Designing a minibinder for a Staphylothermus marinus DUF3368 protein

Target, a DUF3368 domain-containing protein: MCSGNITILVYGDMLLFETINDLLSKLGFKTQYVISSKEYLVKIIKEDYSEKNTIDYAIILNSESIEEIYSYMEKAGLVITNNCIEDNNIVCIKDNDKTYVASILFSLLGIPIDELMKIVDREHRRIVLKAYTYLMYRVINNEVKRLV

Starting binder, 75 residues in three helices: MSEVKKELEKLEKLVKEILEKIKKGNSENKKELKKRFFSPLDIMEEEYDEDDDDPENKKFVKTLKKLIKALRKLD

Predicted complex (target, then binder):
């Protein structure tokens, strides 16, 4: 990763947020997090001091309002959601499995699939493969804004 | 057809489509694709040995190996 700190928002799903934090820790990342009512933020620390306040990735599952999705599209660089609007700033997914969703995020973060597969339970490795393959398919078809 | 078989079939279709786009010379994202798919098969082989010996699994692994070889040949 060649940019500053990376901010990830998880909306309304504490178990997914905990899953992501656990995996980030096992991968050796230094993180800080902030928990509010429905906005769970984790920041991957690359620099000790950063004034960056942007959200790089927002994960929004089970939203009851399309307006919430549009609001986060304005705040975040990329939105991962199951409320599918065809937009290069949206990664549309149809599987809410927490390992699947986390794997989509880690693929966007540029984590090699081998590194993630080494730290997940063996029963979840097919899920990781499924997620990475789907994202690769979307990227090579120019259906996802490229983020490096 | 079982749910596992259906999922594997869908996944193989995606892998084949990615492979075809790489063969046609689509290289816009090649560095990032290579980075993400460096060597998944070494890890997956242990899970393969624990699953039923299904021809669909073997066919998928063969197709995935072709994709990885194609990715490794990208500059």
């Amino acid at each position: 990763m060649c940019s500053g700190n990376i901010t990830i928002l998880v909306y309304g799903d504490m178990l997914l947020f905990e899953t992501i934090n656990d995996l980030l820790s096992k991968l050796g990342f230094k993180t800080q997090y902030v928990i509010s009512s429905k906005e769970y933020l984790v920041k991957i620390i690359k620099e000790d001091y950063s004034e960056k306040n942007t959200i790089d990735y927002a994960i929004i599952l089970n939203s009851e309002s399309i307006e919430e999705i549009y609001s986060y599209m304005e705040k975040a660089g990329l939105v991962i959601t199951n409320n599918c609007i065809e937009d290069n700033n949206i990664v549309c997914i149809k599987d809410n499995d927490k390992t699947y969703v986390a794997s989509i995020l880690f693929s966007l973060l540029g984590i090699p699939i081998d590194e993630l597969m080494k730290i997940v339970d063996r029963e979840h490795r097919r899920i990781v493969l499924k997620a990475y393959t789907y994202l690769m398919y979307r990227v090579i078809n120019n259906e996802v804004k490229r983020l490096v | 057809m079982s749910e596992v078989k259906k999922e594997l079939e869908k996944l193989e279709k995606l892998v084949k489509e990615i492979l075809e786009k790489i063969k046609k010379g689509n290289s816009e994202n090649k560095k990032e694709l290579k980075k993400r798919f460096f060597s998944p098969l070494d890890i997956m082989e242990e899970e393969y040995d624990e699953d039923d010996d299904d021809p669909e699994n073997k066919k998928f692994v063969k197709t995935l190996k072709k994709l990885i070889k194609a990715l490794r040949k990208l500059d």

The site is mostly helical. Binder helix 1 lies along the target's Thr133, Tyr137 and Ile140, while helix 2 reaches Ile113, Met117, Tyr132 and Met136. Residues numbered above 100 are the target's, and all others named here are the binder's. All structures and binding effects here are computed, not measured. Each mutant is made from the baseline, the best design so far, and compared with it.

1. What does histidine in place of Ile43 do? This helix 2 isoleucine rests against Asp114, Met117, Lys118 and Arg125. Result: The mutant ranks worse and is dropped. It has no reliable pose, but a polar ring may suit Met117 and the neighboring side-chain stems less well than isoleucine does.

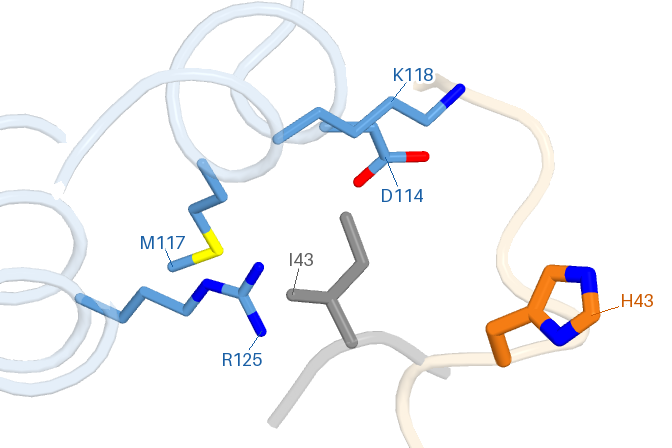
Histidine (orange) in place of Ile43 (gray), overlaid on the baseline pose, with target Asp114, Met117, Lys118 and Arg125 in blue. Throughout, dashed lines are the polar contacts of just the one model drawn; the description keeps to bonds found in a majority of the models.

2. What about aspartate in place of Glu17 and lysine in place of Arg36? Glu17 hydrogen-bonds to Tyr137, while Arg36 hydrogen-bonds to the backbone of Ser107 and Leu108 and touches Tyr132. Result: The pair scores far below the baseline. Its placement is uncertain. Both charges are preserved, so lost reach or hydrogen-bond geometry may be responsible.

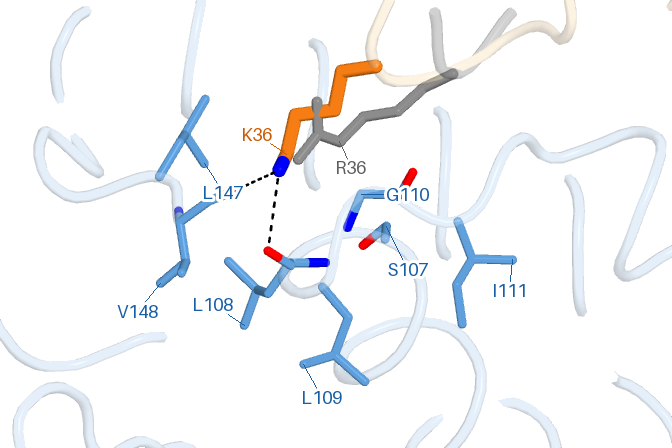
Lysine in place of Arg36, near target Ser107, Leu108 and Gly110.

3. How does tyrosine in place of Leu33 fare? The leucine, on helix 2, contacts Met136 and Ile140. Result: The mutant is predicted to bind far more weakly. No dependable pose emerges, perhaps because a bulky, polar-tipped ring fits this nonpolar patch poorly.

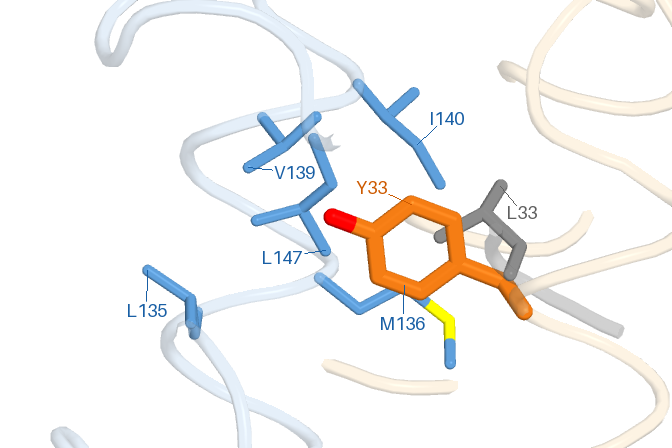
Tyrosine in place of Leu33, near target Met136, Val139 and Ile140.

4. What follows from leucine in place of both Lys21 and Phe37? Lys21 touches Ile140 and hydrogen-bonds to Asn141, and Phe37 lies against Tyr132 and Met136. Result: These substitutions are expected to hurt greatly. The binding geometry is unresolved, and losing either the amino group or the broad ring could be the cause.

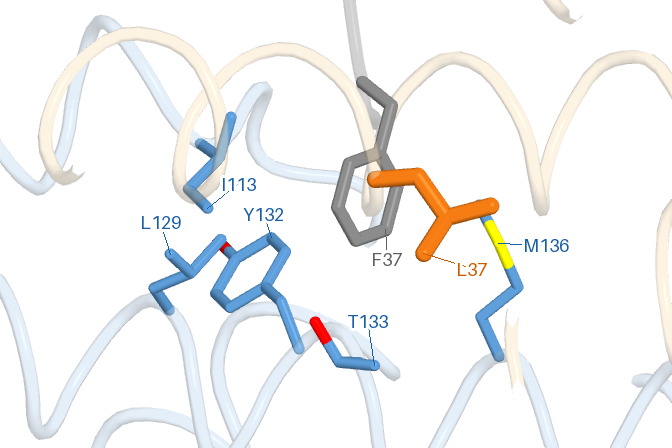
Leucine in place of Phe37, overlaid on the baseline pose beside target Tyr132 and Met136.

5. Does phenylalanine in place of Lys13 matter? This helix 1 lysine makes no consistent contact with the target. Result: The mutant ranks far worse. It cannot be placed with confidence, and the contacts do not explain the loss.

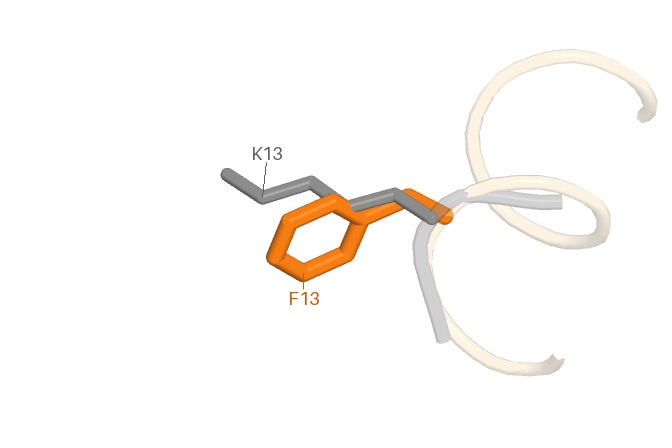
Phenylalanine in place of Lys13, with no target residue close enough to show.

6. What about arginine in place of Glu32 and tyrosine in place of Phe37? Glu32 grazes Val148, while Phe37 meets Tyr132 and Met136. Result: This is expected to be a much weaker binder, so the starting design remains the baseline. With no trustworthy pose, both the charge reversal and the added hydroxyl in a nonpolar contact are possible reasons.

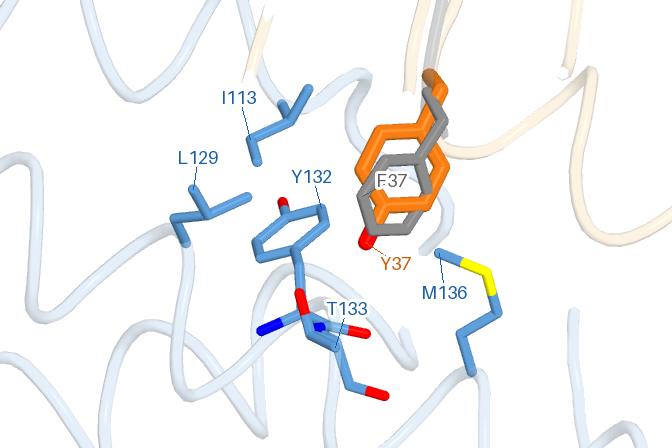
Tyrosine in place of Phe37, near target Tyr132, Thr133 and Met136.

7. What happens with glutamine in place of Leu14 and threonine in place of Glu17? Leu14 touches Thr133 and Tyr137, and Glu17 lies against Tyr137 and hydrogen-bonds to it. Result: The mutant scores above the baseline and replaces it. Both new residues contact Tyr137, without that hydrogen bond. Elsewhere, Asn29 reaches Ile140 and Arg36 reaches Met136. Neutral polar groups may let the binder settle better around the tyrosine, though neither substitution can be credited alone.

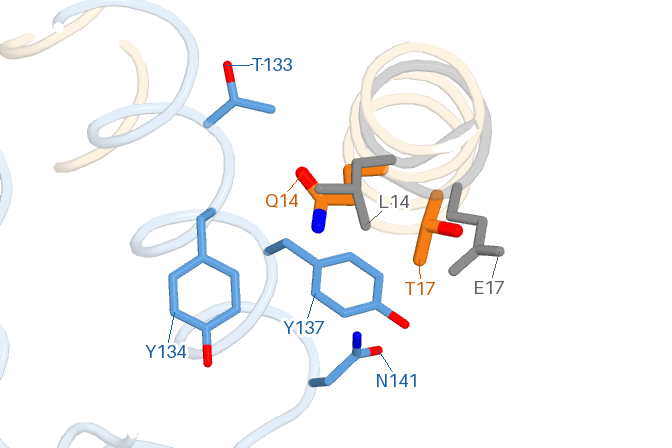
Glutamine in place of Leu14 and threonine in place of Glu17, near target Thr133 and Tyr137.

8. How do leucine in place of Gln14 and serine in place of Thr17 compare? Both current residues lean on Tyr137. Result: The pair ranks far worse and is discarded. No clear pose is found. Glutamine's amide, threonine's methyl group or both may matter beside the ring.

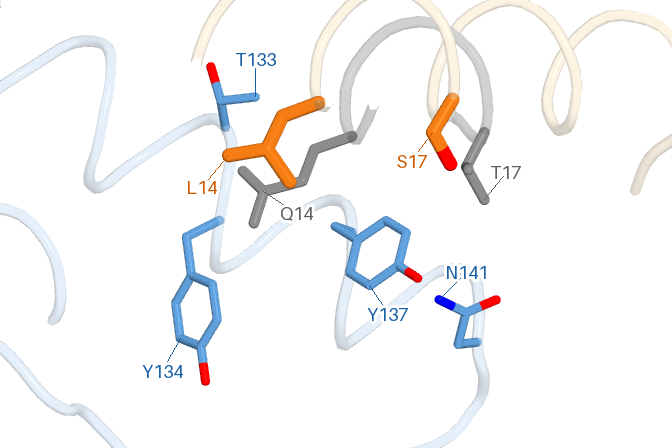
Leucine in place of Gln14 and serine in place of Thr17, near target Thr133 and Tyr137.

9. What do phenylalanine in place of Lys13 and tryptophan in place of Pro40 do together? Neither old residue steadily contacts the target in this baseline. Result: The mutant is predicted to bind more tightly and becomes the baseline. Phe13 meets Tyr137, while Trp40 covers Tyr132, Thr133 and Met136 and hydrogen-bonds to Thr133. The binder shifts, bringing Glu47 onto Leu129 and losing contacts from Asn29, Glu32 and Leu33. Since Phe13 alone fares badly in mutant 5, replacing proline is the likelier cause, perhaps filling space and steadying helix 2.

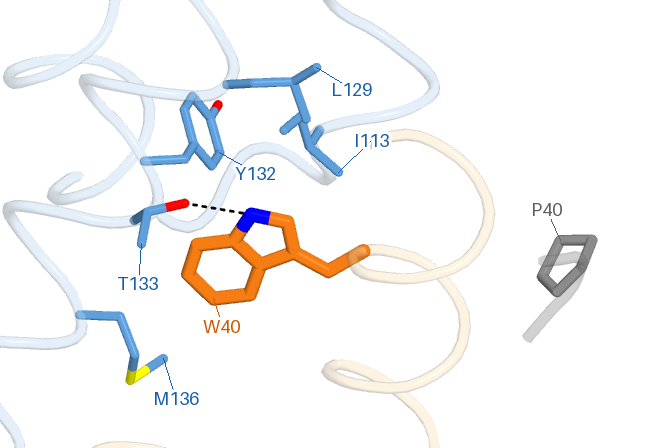
Tryptophan in place of Pro40, with the old binder overlaid on the new pose, near target Tyr132, Thr133 and Met136.

10. Does aspartate in place of Phe13 matter? The phenylalanine rests on Tyr137. Result: The mutant ranks about the same, and Phe13 stays. Asp13 makes no lasting contact, suggesting that the ring adds little and that position 40 drives the preceding gain.

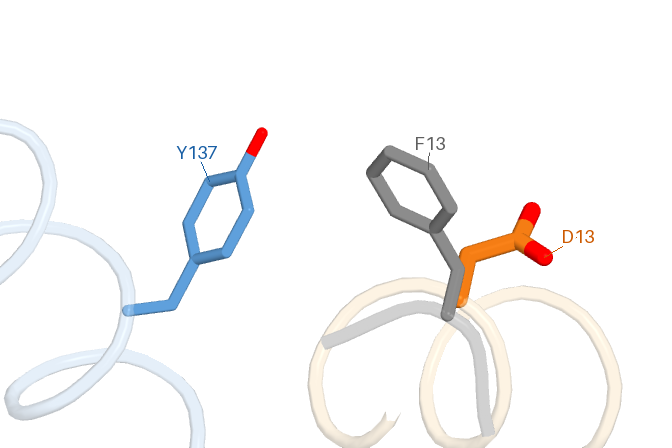
Aspartate in place of Phe13, beside target Tyr137.

11. How does isoleucine in place of Trp40 fare? The tryptophan spans Tyr132, Thr133 and Met136, with a hydrogen bond to Thr133. Result: This is expected to be a much stronger binder, and it is the new baseline. Ile40 sits among Ile113, Tyr132 and Met136, and Ile43 gains contacts with Ile113 and Leu129. A compact, branched side chain probably lets helix 2 seat more snugly, outweighing the lost hydrogen bond.

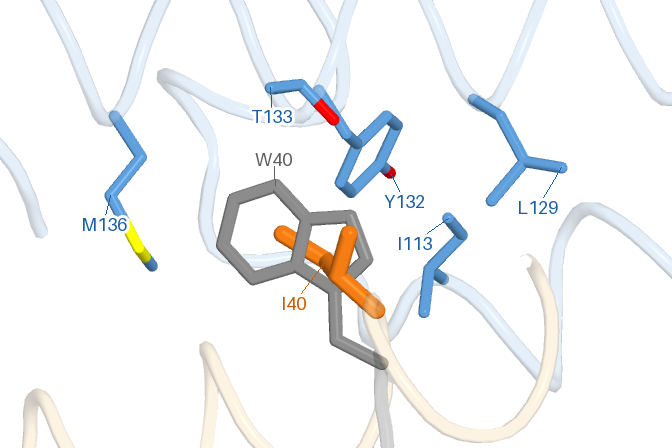
Isoleucine in place of Trp40, near target Ile113, Tyr132 and Met136.

12. What does serine in place of Arg36 do? The arginine now only brushes Gly110, Met136, Leu147 and Val148. Result: The mutant scores about level with the baseline, which is kept. Ser36 just grazes Met136, so this position seems peripheral in the present pose.

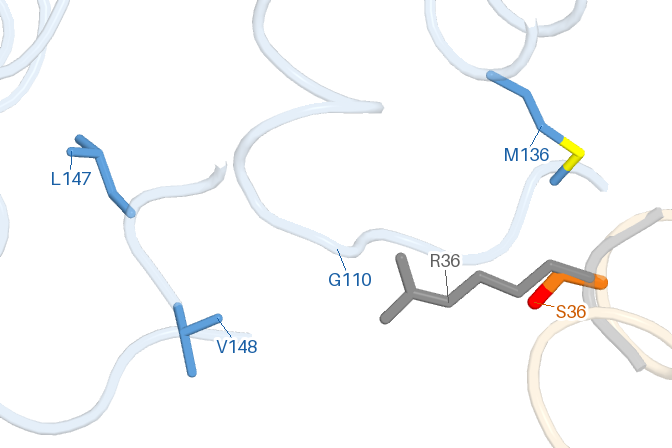
Serine in place of Arg36, near target Gly110, Met136, Leu147 and Val148.

13. What about tryptophan in place of Phe13, which touches Tyr137? Result: The ranking is essentially unchanged, and Phe13 is retained. Trp13 also lies on Tyr137. As aspartate does about as well, ring size appears unimportant here.

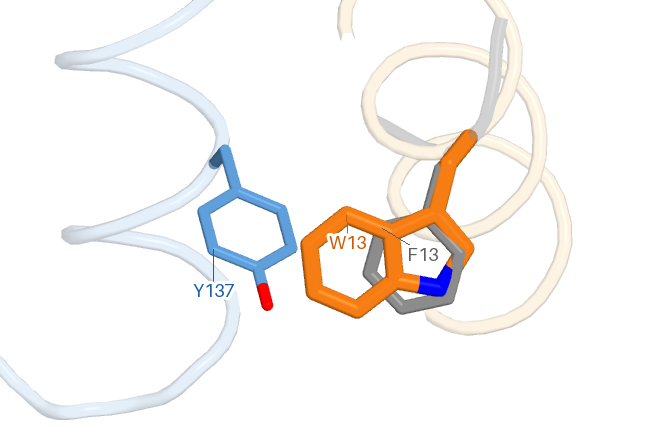
Tryptophan in place of Phe13, beside target Tyr137.

14. What follows from leucine in place of Gln14 and lysine in place of Ile18? Gln14 touches Tyr137, and Ile18 nestles among Met136, Tyr137 and Ile140. Result: The mutant is predicted to bind far more weakly. Leu14 meets Tyr137 and Ile140, but Lys18 keeps only Ile140. Helix 1 also loses Glu7's salt bridge to Lys130 and contacts from Leu11 and Phe13. A charge on this nonpolar patch is a plausible cause, though Leu14 may contribute.

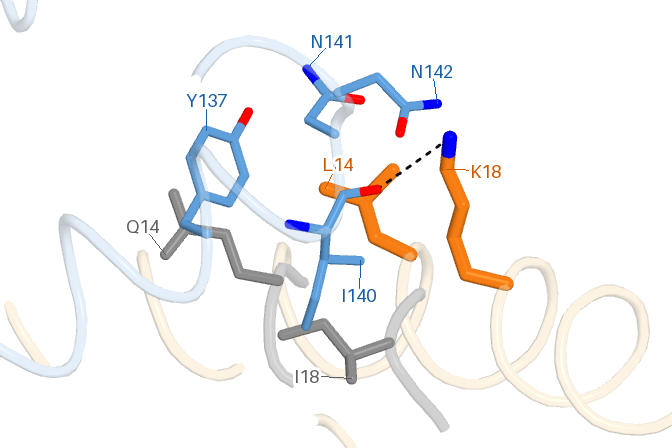
Leucine in place of Gln14 and lysine in place of Ile18, with the old binder overlaid on the new pose, near target Tyr137 and Ile140.

15. What happens with tryptophan in place of both Phe37 and Ile40? Both touch Met136, and Ile40 also meets Ile113 and Tyr132. Result: The pair is expected to hurt and is not kept. Trp37 stays on Met136, Trp40 hydrogen-bonds to Thr133 and Lys21 to Asn141, but Ile43 loses Ile113. As mutant 11 suggests, bulk at position 40 may hinder seating, while Trp37's own effect is unknown.

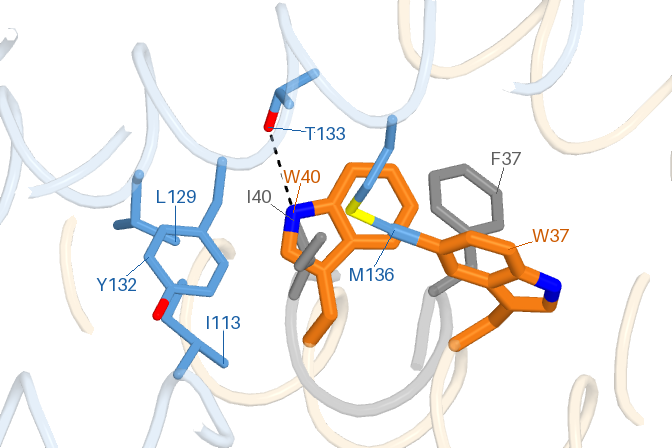
Tryptophan in place of Phe37 and Ile40, near target Ile113, Thr133 and Met136.

16. How do arginine in place of Met44 and alanine in place of Glu50 fare? On helix 2, Met44 rests on Leu129 and Glu50 skims Arg122. Result: The mutant scores far below the baseline. The binder moves, Arg44 forms a backbone hydrogen bond with Asp114, and Ile43 leaves Asp114 and Met117. Despite new contacts from Ile40 and Leu41, a charge at position 44 may disrupt the nonpolar face, although the alanine is not tested separately.

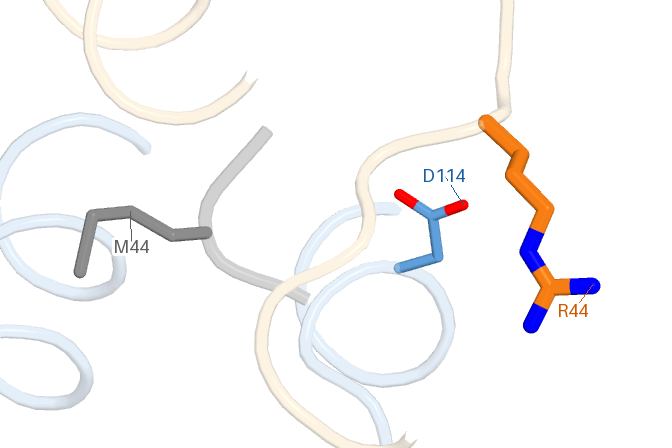
Arginine in place of Met44, with the old binder overlaid on the new pose, near target Asp114.

17. What about leucine in place of Val15 and glutamine in place of Arg36? Val15 lightly touches Thr133, and Arg36 brushes Met136 and nearby loops. Result: The mutant ranks about the same and is set aside. Leu15 settles on Thr133, Gln36 grazes Met136, and Leu33 gains a contact with Met136 while Ile40 loses one. These changes may cancel.

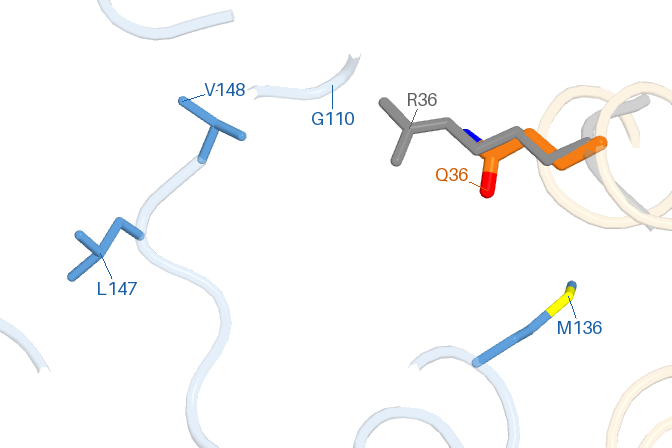
Glutamine in place of Arg36, near target Gly110, Met136, Leu147 and Val148.

18. What do leucine in place of Val15 and methionine in place of Ile18 do? Val15 skims Thr133, and Ile18 contacts Met136, Tyr137 and Ile140. Result: Predicted binding is about unchanged, so the baseline stands. Met18 keeps the same partners, Leu15 meets Thr133 and Leu33 reaches Met136, but Ile40 loses Ile113. Position 18 seems to accept another nonpolar side chain, at least alongside Leu15.

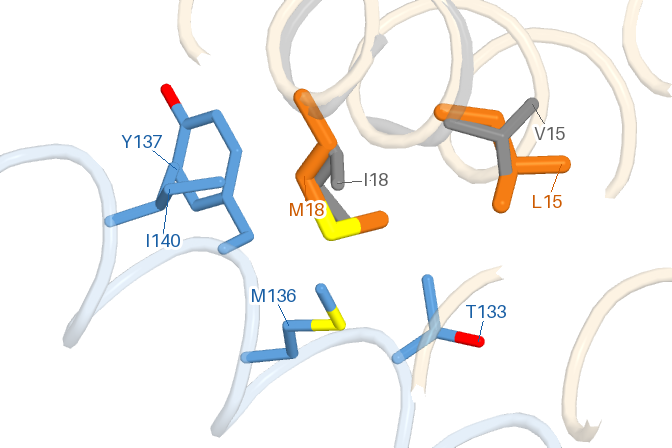
Leucine in place of Val15 and methionine in place of Ile18, near target Thr133, Met136, Tyr137 and Ile140.

The best design is mutant 11, which carries Phe13, Gln14, Thr17 and Ile40. It ranks far better than the start and has a confidently predicted interface.

Its sequence: MSEVKKELEKLEFQVKTILEKIKKGNSENKKELKKRFFSILDIMEEEYDEDDDDPENKKFVKTLKKLIKALRKLD

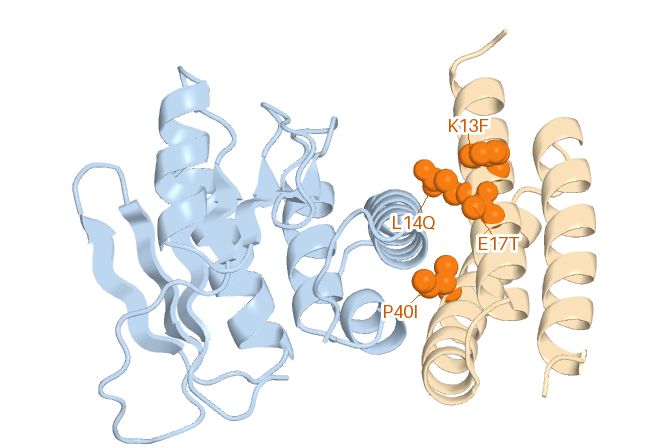
The final complex, with the target pale blue, the binder pale orange and side chains that differ from the start as orange spheres.

For this target, the predictions favor a closely fitting nonpolar face across two helices. On helix 2, compact Ile40 meets Ile113, Tyr132 and Met136, the clearest gain traced to one substitution. Phe37 covers Met136, while Ile43 and Met44 lie on Leu129, with Ile43 also reaching Ile113 and Met117. On helix 1, they favor a nonpolar residue at position 18 against Met136, Tyr137 and Ile140, and the neutral polar pair Gln14 and Thr17 beside Tyr137. Acidic Glu7, Glu47 and Asp51 form modelled salt bridges with the target's Lys130, Arg125 and Arg126, though no mutant tests them. Positions 13 and 36 appear tolerant once Pro40 is replaced.

The predictions argue against proline or tryptophan at position 40 and, in the starting design, histidine at 43, tyrosine at 33 or phenylalanine alone at 13. Positive charges at 18 or 44 and replacements for Phe37 also look unfavorable, though that evidence comes only from paired substitutions.